The starting design was a 78-residue helical minibinder whose third helix lay across strands and loops of its target, a DUF6993 domain-containing protein from Microbacteriaceae.

Target sequence: MAFVPGGTAQQNLPIFAQTVASVWSGPDQVHGRAYIDALVADGFSKADMQVTNDETTIGRAVESLQFSVRLGDECLIGQVGPTIASPVTEVAPGLVSGGCLIGQTRPINW

Starting design: MKKTSKEILKEIAKKLLKELGEEYIELIEEEIEESLDDFVLTKERIFLFIVIFSSFRGLSSYSENREFFDKYYKEVVQ

A model of the two together, with the target as the first chain:
């Protein structure tokens, strides 16, 4: 499977899901940077991404972590966590305000 | 009578947080009012908001939220 330049979220869901599963199988299962970097390597634009924090407000590892890529008016959304049996990946409508995720996200500053 | 996406989200969040963290009900309602435009949210998008809120505060697991969410979504939307 390969990145589909100019493609829709539905067209890119296979490569998105494959990449997420690959990171999940490795040592960085609940580290948002690893998912972002792997998606960038596929060809997705970092500027269109969001990711949630690796740690809670008190510095403990989160129970789940979310990340996304916005493609036009649609979103590729991924979700992983230490108690989630396998990654959840899906296509969803984009937010009217822009982006894909509602709630606390972290800056993608690397 | 049709509920807005914000009203649906608030009702579900209130039900879940009564089980998981009642002290956070006012906070999540404020975040919903301040963060969300009045737009249509899918069932799964509503779930994601609740999970992001809960996970960042260490309140509950994905599995705990999924079970209660599916129950309460049916009650609120039906």
């Amino acid at each position: 499977m390969a990145f589909v330049p100019g493609g829709t979220a539905q067209q890119n869901l296979p490569i998105f899901a494959q990449t997420v599963a690959s990171v999940w199988s490795g040592p960085d299962q609940v580290h948002g940077r690893a998912y972002i970097d792997a998606l960038v390597a596929d060809g997705f634009s970092k500027a269109d991404m969001q990711v949630t924090n690796d740690e809670t407000t008190i510095g403990r590892a989160v129970e789940s972590l979310q990340f996304s890529v916005r493609l036009g008016d649609e979103c590729l959304i991924g979700q992983v966590g230490p108690t989630i049996a396998s990654p959840v990946t899906e296509v969803a409508p984009g937010l009217v305000s822009g982006g894909c995720l509602i709630g606390q996200t972290r800056p993608i500053n690397w | 009578m049709k509920k807005t996406s914000k009203e649906i989200l608030k009702e579900i969040a209130k039900k879940l947080l009564k089980e998981l963290g009642e002290e956070y009900i006012e906070l999540i309602e404020e975040e919903i009012e301040e963060s969300l435009d009045d737009f249509v949210l899918t069932k799964e998008r509503i779930f994601l908001f609740i999970v992001i809120f809960s996970s960042f505060r260490g309140l509950s697991s994905y599995s705990e939220n999924r079970e209660f969410f599916d129950k309460y979504y049916k009650e609120v939307v039906q």

Along that helix, binder Arg45, Leu48, Phe49, Ile52, Ser55 and Phe56 met the target through packing and hydrogen bonds to its backbone. Binder Leu36 and Leu41, in the preceding loop, rested against target Ile102, while binder Tyr62, in the fourth helix, reached target Gln79 and Ile84. All structures and changes in binding were computed, and none was checked by experiment. Each step was built on, and compared with, the best design so far.

Step 1 changed binder valine 51 to histidine. The valine, in the third helix, had grazed target Ser64, Gln66 and Gln79. As a result of the substitution, predicted affinity fell. No reliable binding arrangement emerged, perhaps because the larger, polar ring did not fit the space available.

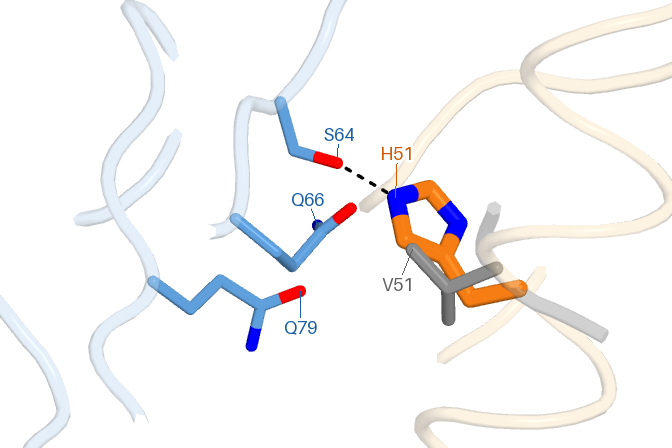
Valine 51 (gray) to histidine (orange), with target Ser64, Gln66 and Gln79 (blue). These views use one predicted model apiece and draw its polar contacts as dashes; only those that persist from model to model count as bonds in the text.

Step 2 changed binder glutamate 44 to asparagine, removing a third-helix charge that had sat near the similarly negative target Glu90. For predicted binding, this was likely a wash. Asparagine lay against Glu90 and hydrogen-bonded to it, but this apparently better pairing brought no clear benefit, and glutamate was retained.

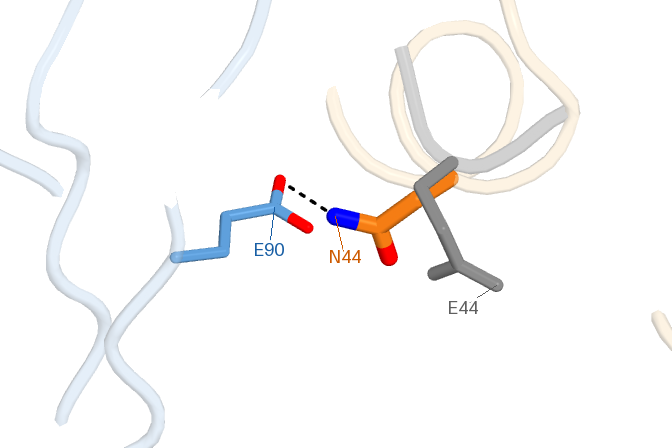
Glutamate 44 to asparagine, with target Glu90.

Step 3 changed binder serine 55 to arginine. The serine had hydrogen-bonded to the backbone of target Ser64. The prediction marked this substitution as a loser for binding. The variant could not be placed with confidence, suggesting that a long, charged side chain was hard to accommodate so near the target backbone.

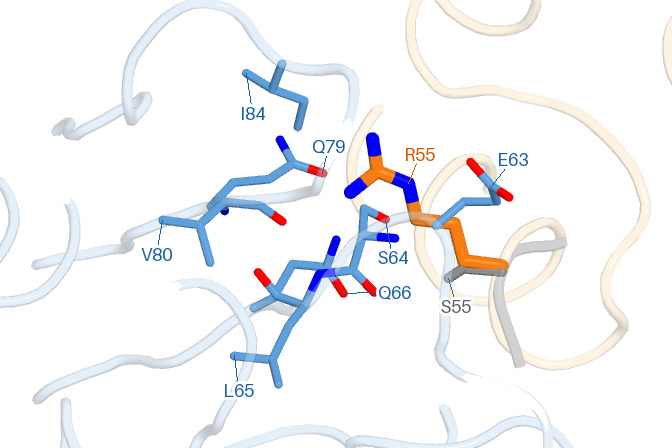
Serine 55 to arginine, overlaid on the earlier pose, with target Glu63, Ser64, Gln66 and Gln79.

Step 4 changed binder phenylalanine 49 to tyrosine, adding a hydroxyl to a ring that had rested on target Ile102. If tested, the variant would be expected to come out behind the best design so far. Its position on the target was uncertain; the hydroxyl may have been crowded or buried without a partner.

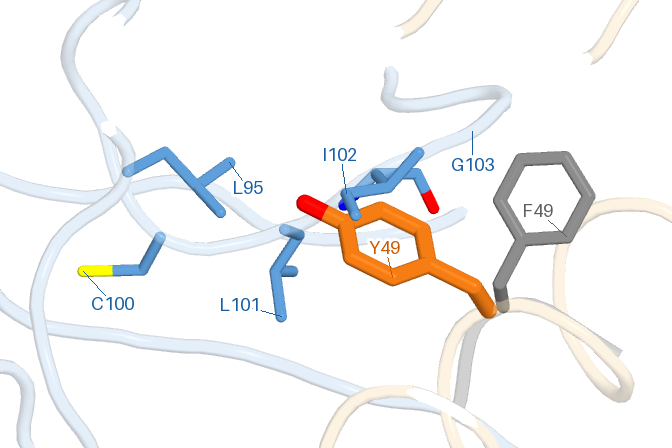
Phenylalanine 49 to tyrosine, overlaid on the earlier pose, with target Leu95 and Cys100 through Gly103.

Step 5 changed binder isoleucine 52 to alanine, trimming a side chain that had contacted target Thr52, Gln66 and Gly103. Predicted affinity was neither clearly gained nor lost, and isoleucine stayed. Alanine only brushed Gln66. Binder Leu48 meanwhile traded target Ile77 for Gln79 and gained a backbone hydrogen bond to target Gln66, which may have compensated.

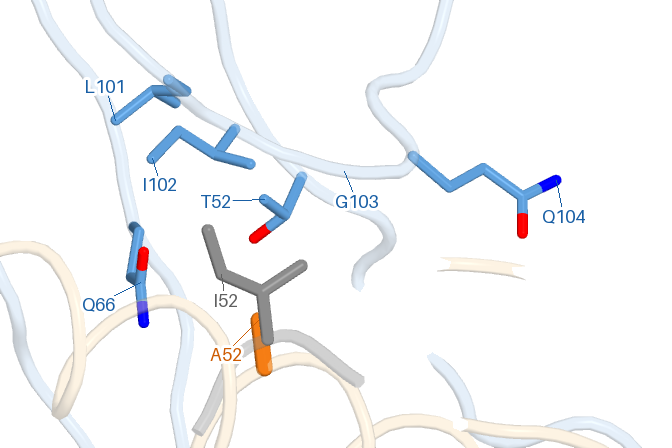
Isoleucine 52 to alanine, with target Thr52, Gln66 and Leu101 through Gln104.

Step 6 changed binder phenylalanine 49 to alanine, removing the ring beside target Ile102. By computation this was likely a wash, and it was not carried forward. Alanine still reached Ile102, although binder Arg45 lost touch with target Leu95. A small nonpolar residue thus seemed sufficient where tyrosine had been disfavored.

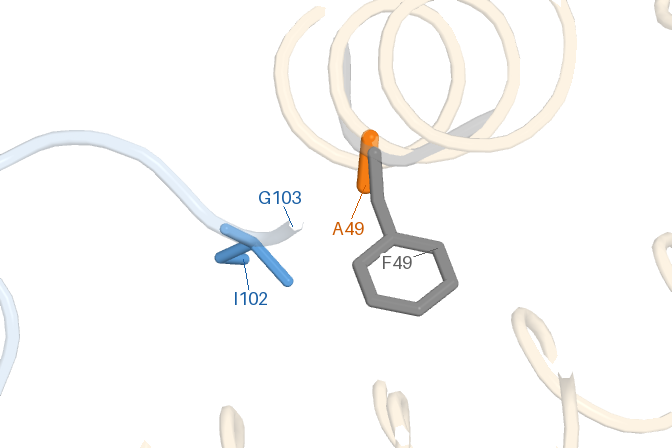
Phenylalanine 49 to alanine, with target Ile102 and Gly103.

Step 7 changed binder serine 55 to valine, again replacing the residue bonded to the backbone of target Ser64. This counted as a loss for predicted binding, and no dependable complex was obtained. Valine has no hydroxyl to make that bond, and its branched shape may have added crowding.

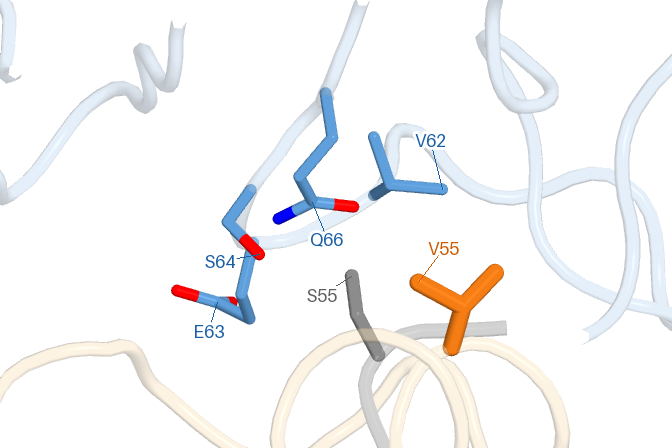
Serine 55 to valine, overlaid on the earlier pose, with target Val62, Glu63, Ser64 and Gln66.

Step 8 changed binder serine 61 to histidine, at a loop position in faint contact with target Glu63 and Thr83. In a test, the variant would be expected to trail the best design so far. Its placement was unreliable. Ring bulk was a possible cause, though the sparse original contacts explained little.

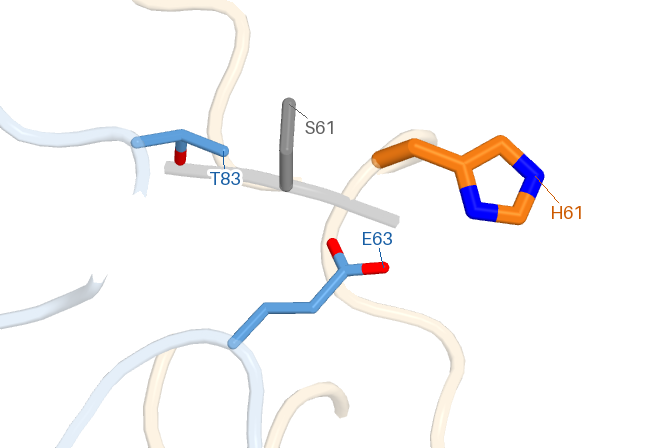
Serine 61 to histidine, with target Glu63 and Thr83.

Step 9 changed binder serine 35 to isoleucine. This loop serine had made no consistent contact with the target. Predicted affinity rose as a result, and the substitution was kept. Isoleucine settled against target Ile102, probably giving that hydrophobic side chain better cover, even though binder Leu36 let go of it and binder Tyr62 left target Gln79.

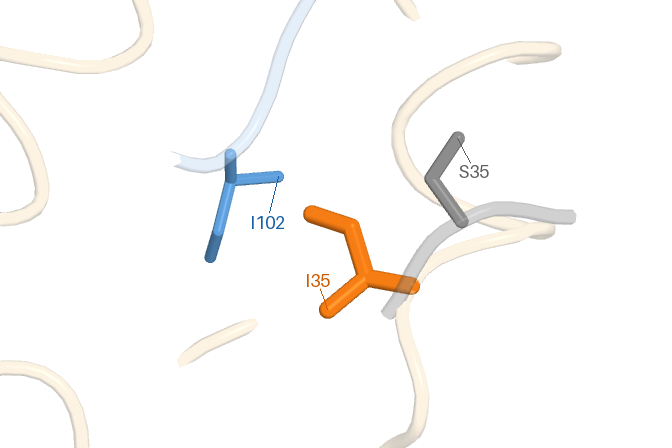
Serine 35 to isoleucine, with target Ile102.

Step 10 changed binder isoleucine 52 to valine. The isoleucine had by then been touching target Thr52, Gln66, Leu101 and Gly103. This was likely a large setback for predicted binding, and no convincing arrangement was found. Lost bulk alone could not explain it, since the smaller alanine had been tolerated, albeit before binder Ile35 was introduced.

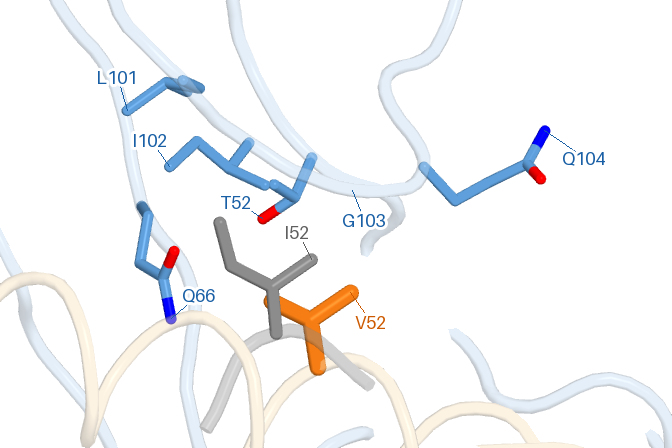
Isoleucine 52 to valine, with target Thr52, Gln66 and Leu101 through Gln104.

Step 11 changed binder leucine 48 to isoleucine. The leucine had lain on the target strands at Gln66, Ile77 and Gln79. The computation placed this substitution on the losing side. Isoleucine merely skimmed those residues and target Glu90, suggesting that branching nearer the backbone spoiled the fit despite similar size and hydrophobicity.

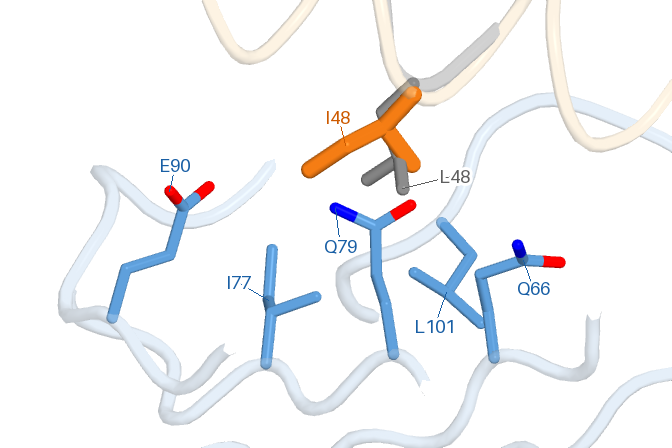
Leucine 48 to isoleucine, with target Gln66, Ile77, Gln79 and Glu90.

Step 12 changed binder arginine 45 to isoleucine. The arginine had hydrogen-bonded to the backbone of target Pro93. If assayed, the variant would be expected to fall far behind the best design so far. It had no well-defined position on the target, plausibly because a short hydrocarbon offered neither arginine's reach nor its hydrogen-bond donors.

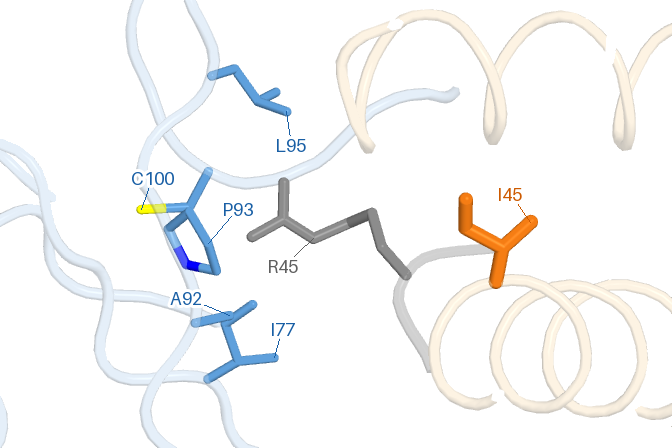
Arginine 45 to isoleucine, overlaid on the earlier pose, with target Ile77, Pro93, Leu95 and Cys100.

Step 13 changed binder phenylalanine 39 to glutamate. The ring, projecting from a loop, had contacted target Leu95, Val96 and Ile102. The result was a large gain in predicted affinity, and the substitution was carried forward. Glutamate stayed against Leu95 and Val96 and hydrogen-bonded to the backbone of target Val96 and Ser97, where its carboxylate probably satisfied exposed amide groups. Binder Leu36, Phe49 and Tyr62 also picked up contacts with target Val96, Gly103 and Gln79, respectively.

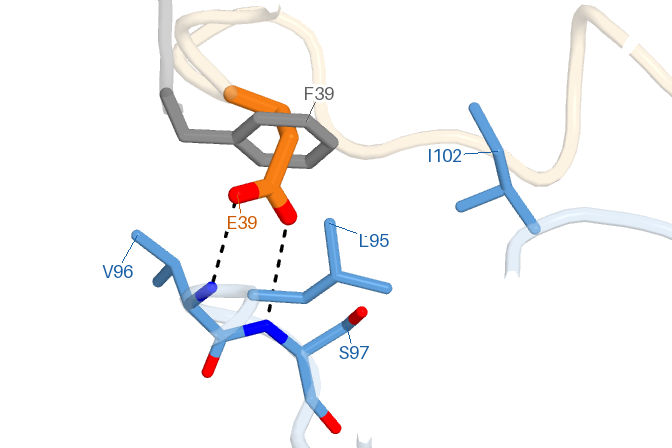
Phenylalanine 39 to glutamate, with target Leu95, Val96, Ser97 and Ile102.

Step 14 combined binder isoleucine 52 to lysine with arginine 57 to tyrosine, both in the third helix. The isoleucine had contacted target Thr52, Gln66 and Gly103, whereas the arginine had scarcely reached target Thr57. The pair was a predicted winner for binding, and both were kept. Lysine preserved the Thr52 and Gln66 contacts and hydrogen-bonded to the backbone of target Ile102 and Gln104, while tyrosine leaned on Thr57. Among other adjustments, the backbone of binder Leu48 bonded to target Gln66. Either lysine's amine or tyrosine's ring could have helped, as neither substitution was tried alone.

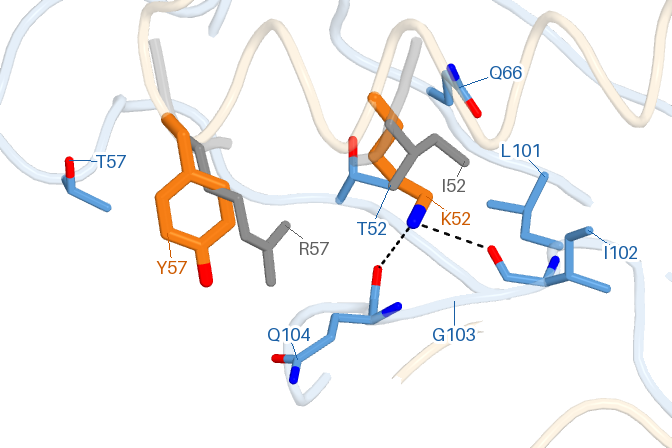
Isoleucine 52 to lysine and arginine 57 to tyrosine, with target Thr52, Thr57, Gln66, Ile102 and Gln104.

Step 15 changed binder leucine 36 to glutamate. This loop leucine had rested against target Val96 and Ser97. The substitution was judged a heavy loser for predicted binding. Glutamate found no stable contact, the binder shifted, and both binder Ile35 and Lys52 lost interactions with target Ile102. A charge apparently could not replace the nonpolar support that helped seat the loop.

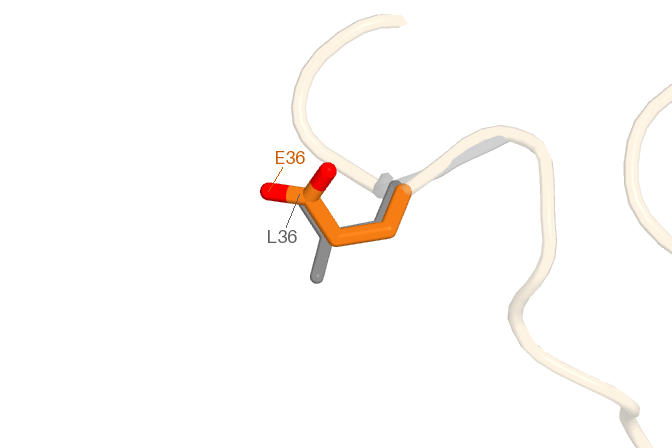
Leucine 36 to glutamate, with the earlier binder overlaid on the new pose.

Step 16 combined binder glutamate 39 to methionine with tyrosine 62 to histidine. The glutamate had engaged target Leu95 through Ser97; the tyrosine had touched target Ile84 and bonded through its backbone to target Glu63. If tested, the pair would be expected to finish far behind the best design so far. Methionine kept only Leu95, and histidine only Ile84. Losing the glutamate's hydrogen bonds was a plausible cause, but the two effects could not be separated.

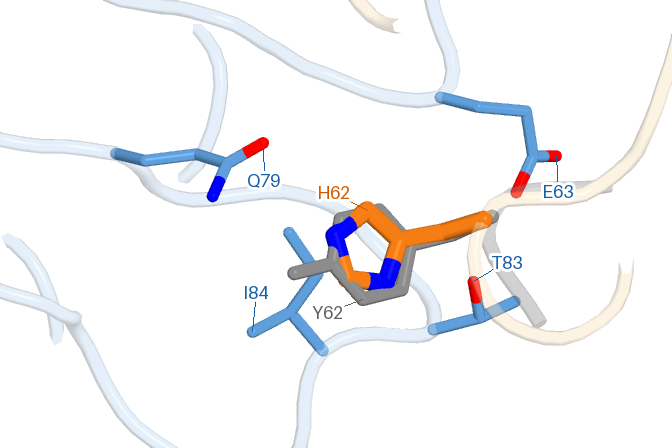
Tyrosine 62 to histidine, with target Glu63, Gln79, Thr83 and Ile84.

Step 17 changed binder leucine 48 to threonine. The leucine had contacted target Gln66 and Gln79, with its backbone bonded to the former. Predicted affinity dropped sharply as a result. Threonine maintained both interactions with Gln66 but no longer lay against Gln79. Like isoleucine, it branches close to the backbone and probably could not reproduce leucine's reach across the strands.

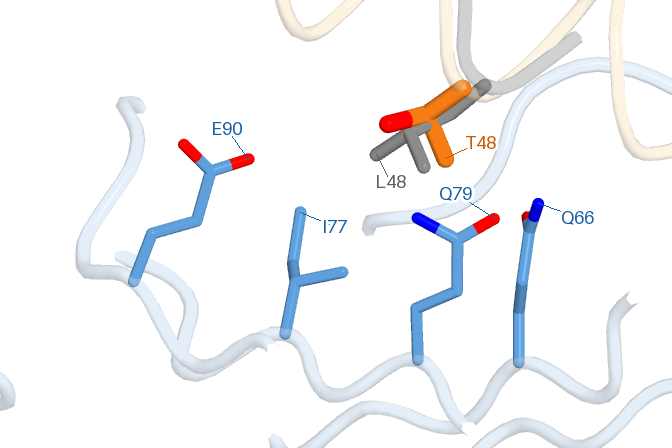
Leucine 48 to threonine, with target Gln66, Ile77, Gln79 and Glu90.

Step 18 changed binder serine 60 to glycine, at a loop position that had lightly brushed target Glu63. By prediction this was likely an improvement, and it was retained. Glycine made equally little contact, but binder Arg45 now touched target Leu95, and binder Ser55 nestled against target Ser64. Glycine's backbone freedom may have let the adjoining helix seat better.

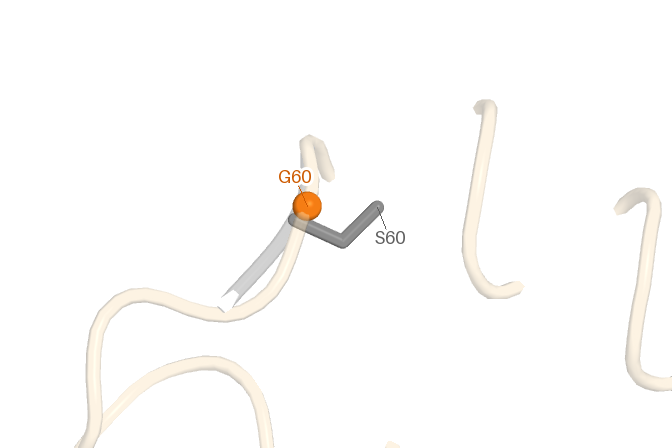
Serine 60 to glycine, in close-up.

Step 19 changed binder serine 55 to valine in this newer background, where the serine had lain against target Glu63 and Ser64 and bonded to the backbone of each. The prediction made it a loser by a wide margin. Once more no trustworthy complex emerged, consistent with a need for a small hydroxyl-bearing residue here.

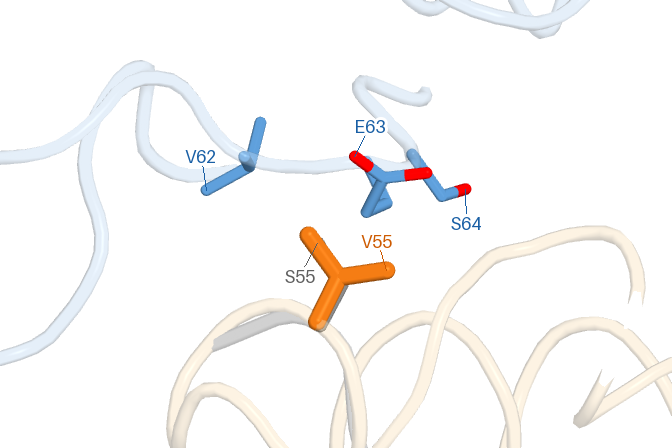
Serine 55 to valine, overlaid on the earlier pose, with target Val62, Glu63 and Ser64.

The best design overall came from step 18 and was predicted to bind far better than the start. It carried serine 35 to isoleucine, phenylalanine 39 to glutamate, isoleucine 52 to lysine, arginine 57 to tyrosine and serine 60 to glycine.

Final design: MKKTSKEILKEIAKKLLKELGEEYIELIEEEIEEILDDEVLTKERIFLFIVKFSSFYGLGSYSENREFFDKYYKEVVQ

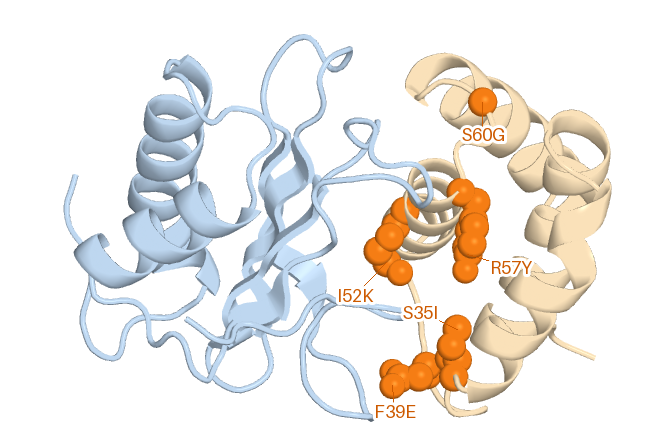
The final complex, with the target pale blue, the binder pale orange and side chains differing from the start as orange spheres.

Taken together, the predictions favored a binder that hydrogen-bonded to the backbone of the target's loops while covering the hydrophobic side chains nearby. Those bonds came from glutamate at binder position 39, long donors at Arg45 and Lys52, a compact serine at 55 and the backbone of Phe56, although Lys52 was assessed only together with Tyr57. Nonpolar binder residues at 35, 41 and 49 surrounded target Ile102, binder Leu36 covered target Val96, and binder Leu48 and Tyr62 met the target strands around Gln79. Glycine was preferred to serine at binder position 60.

On the binder, the predictions disfavored histidine at 51 or 61, tyrosine at 49, glutamate at 36, arginine at 55, and the side chains branched near the backbone that were introduced at helix positions 45, 48, 52 and 55. Similar chemistry was no guarantee of tolerance: leucine 48 to isoleucine and isoleucine 52 to valine both lowered predicted affinity, whereas alanine at 49 or 52 left it about level in the starting design.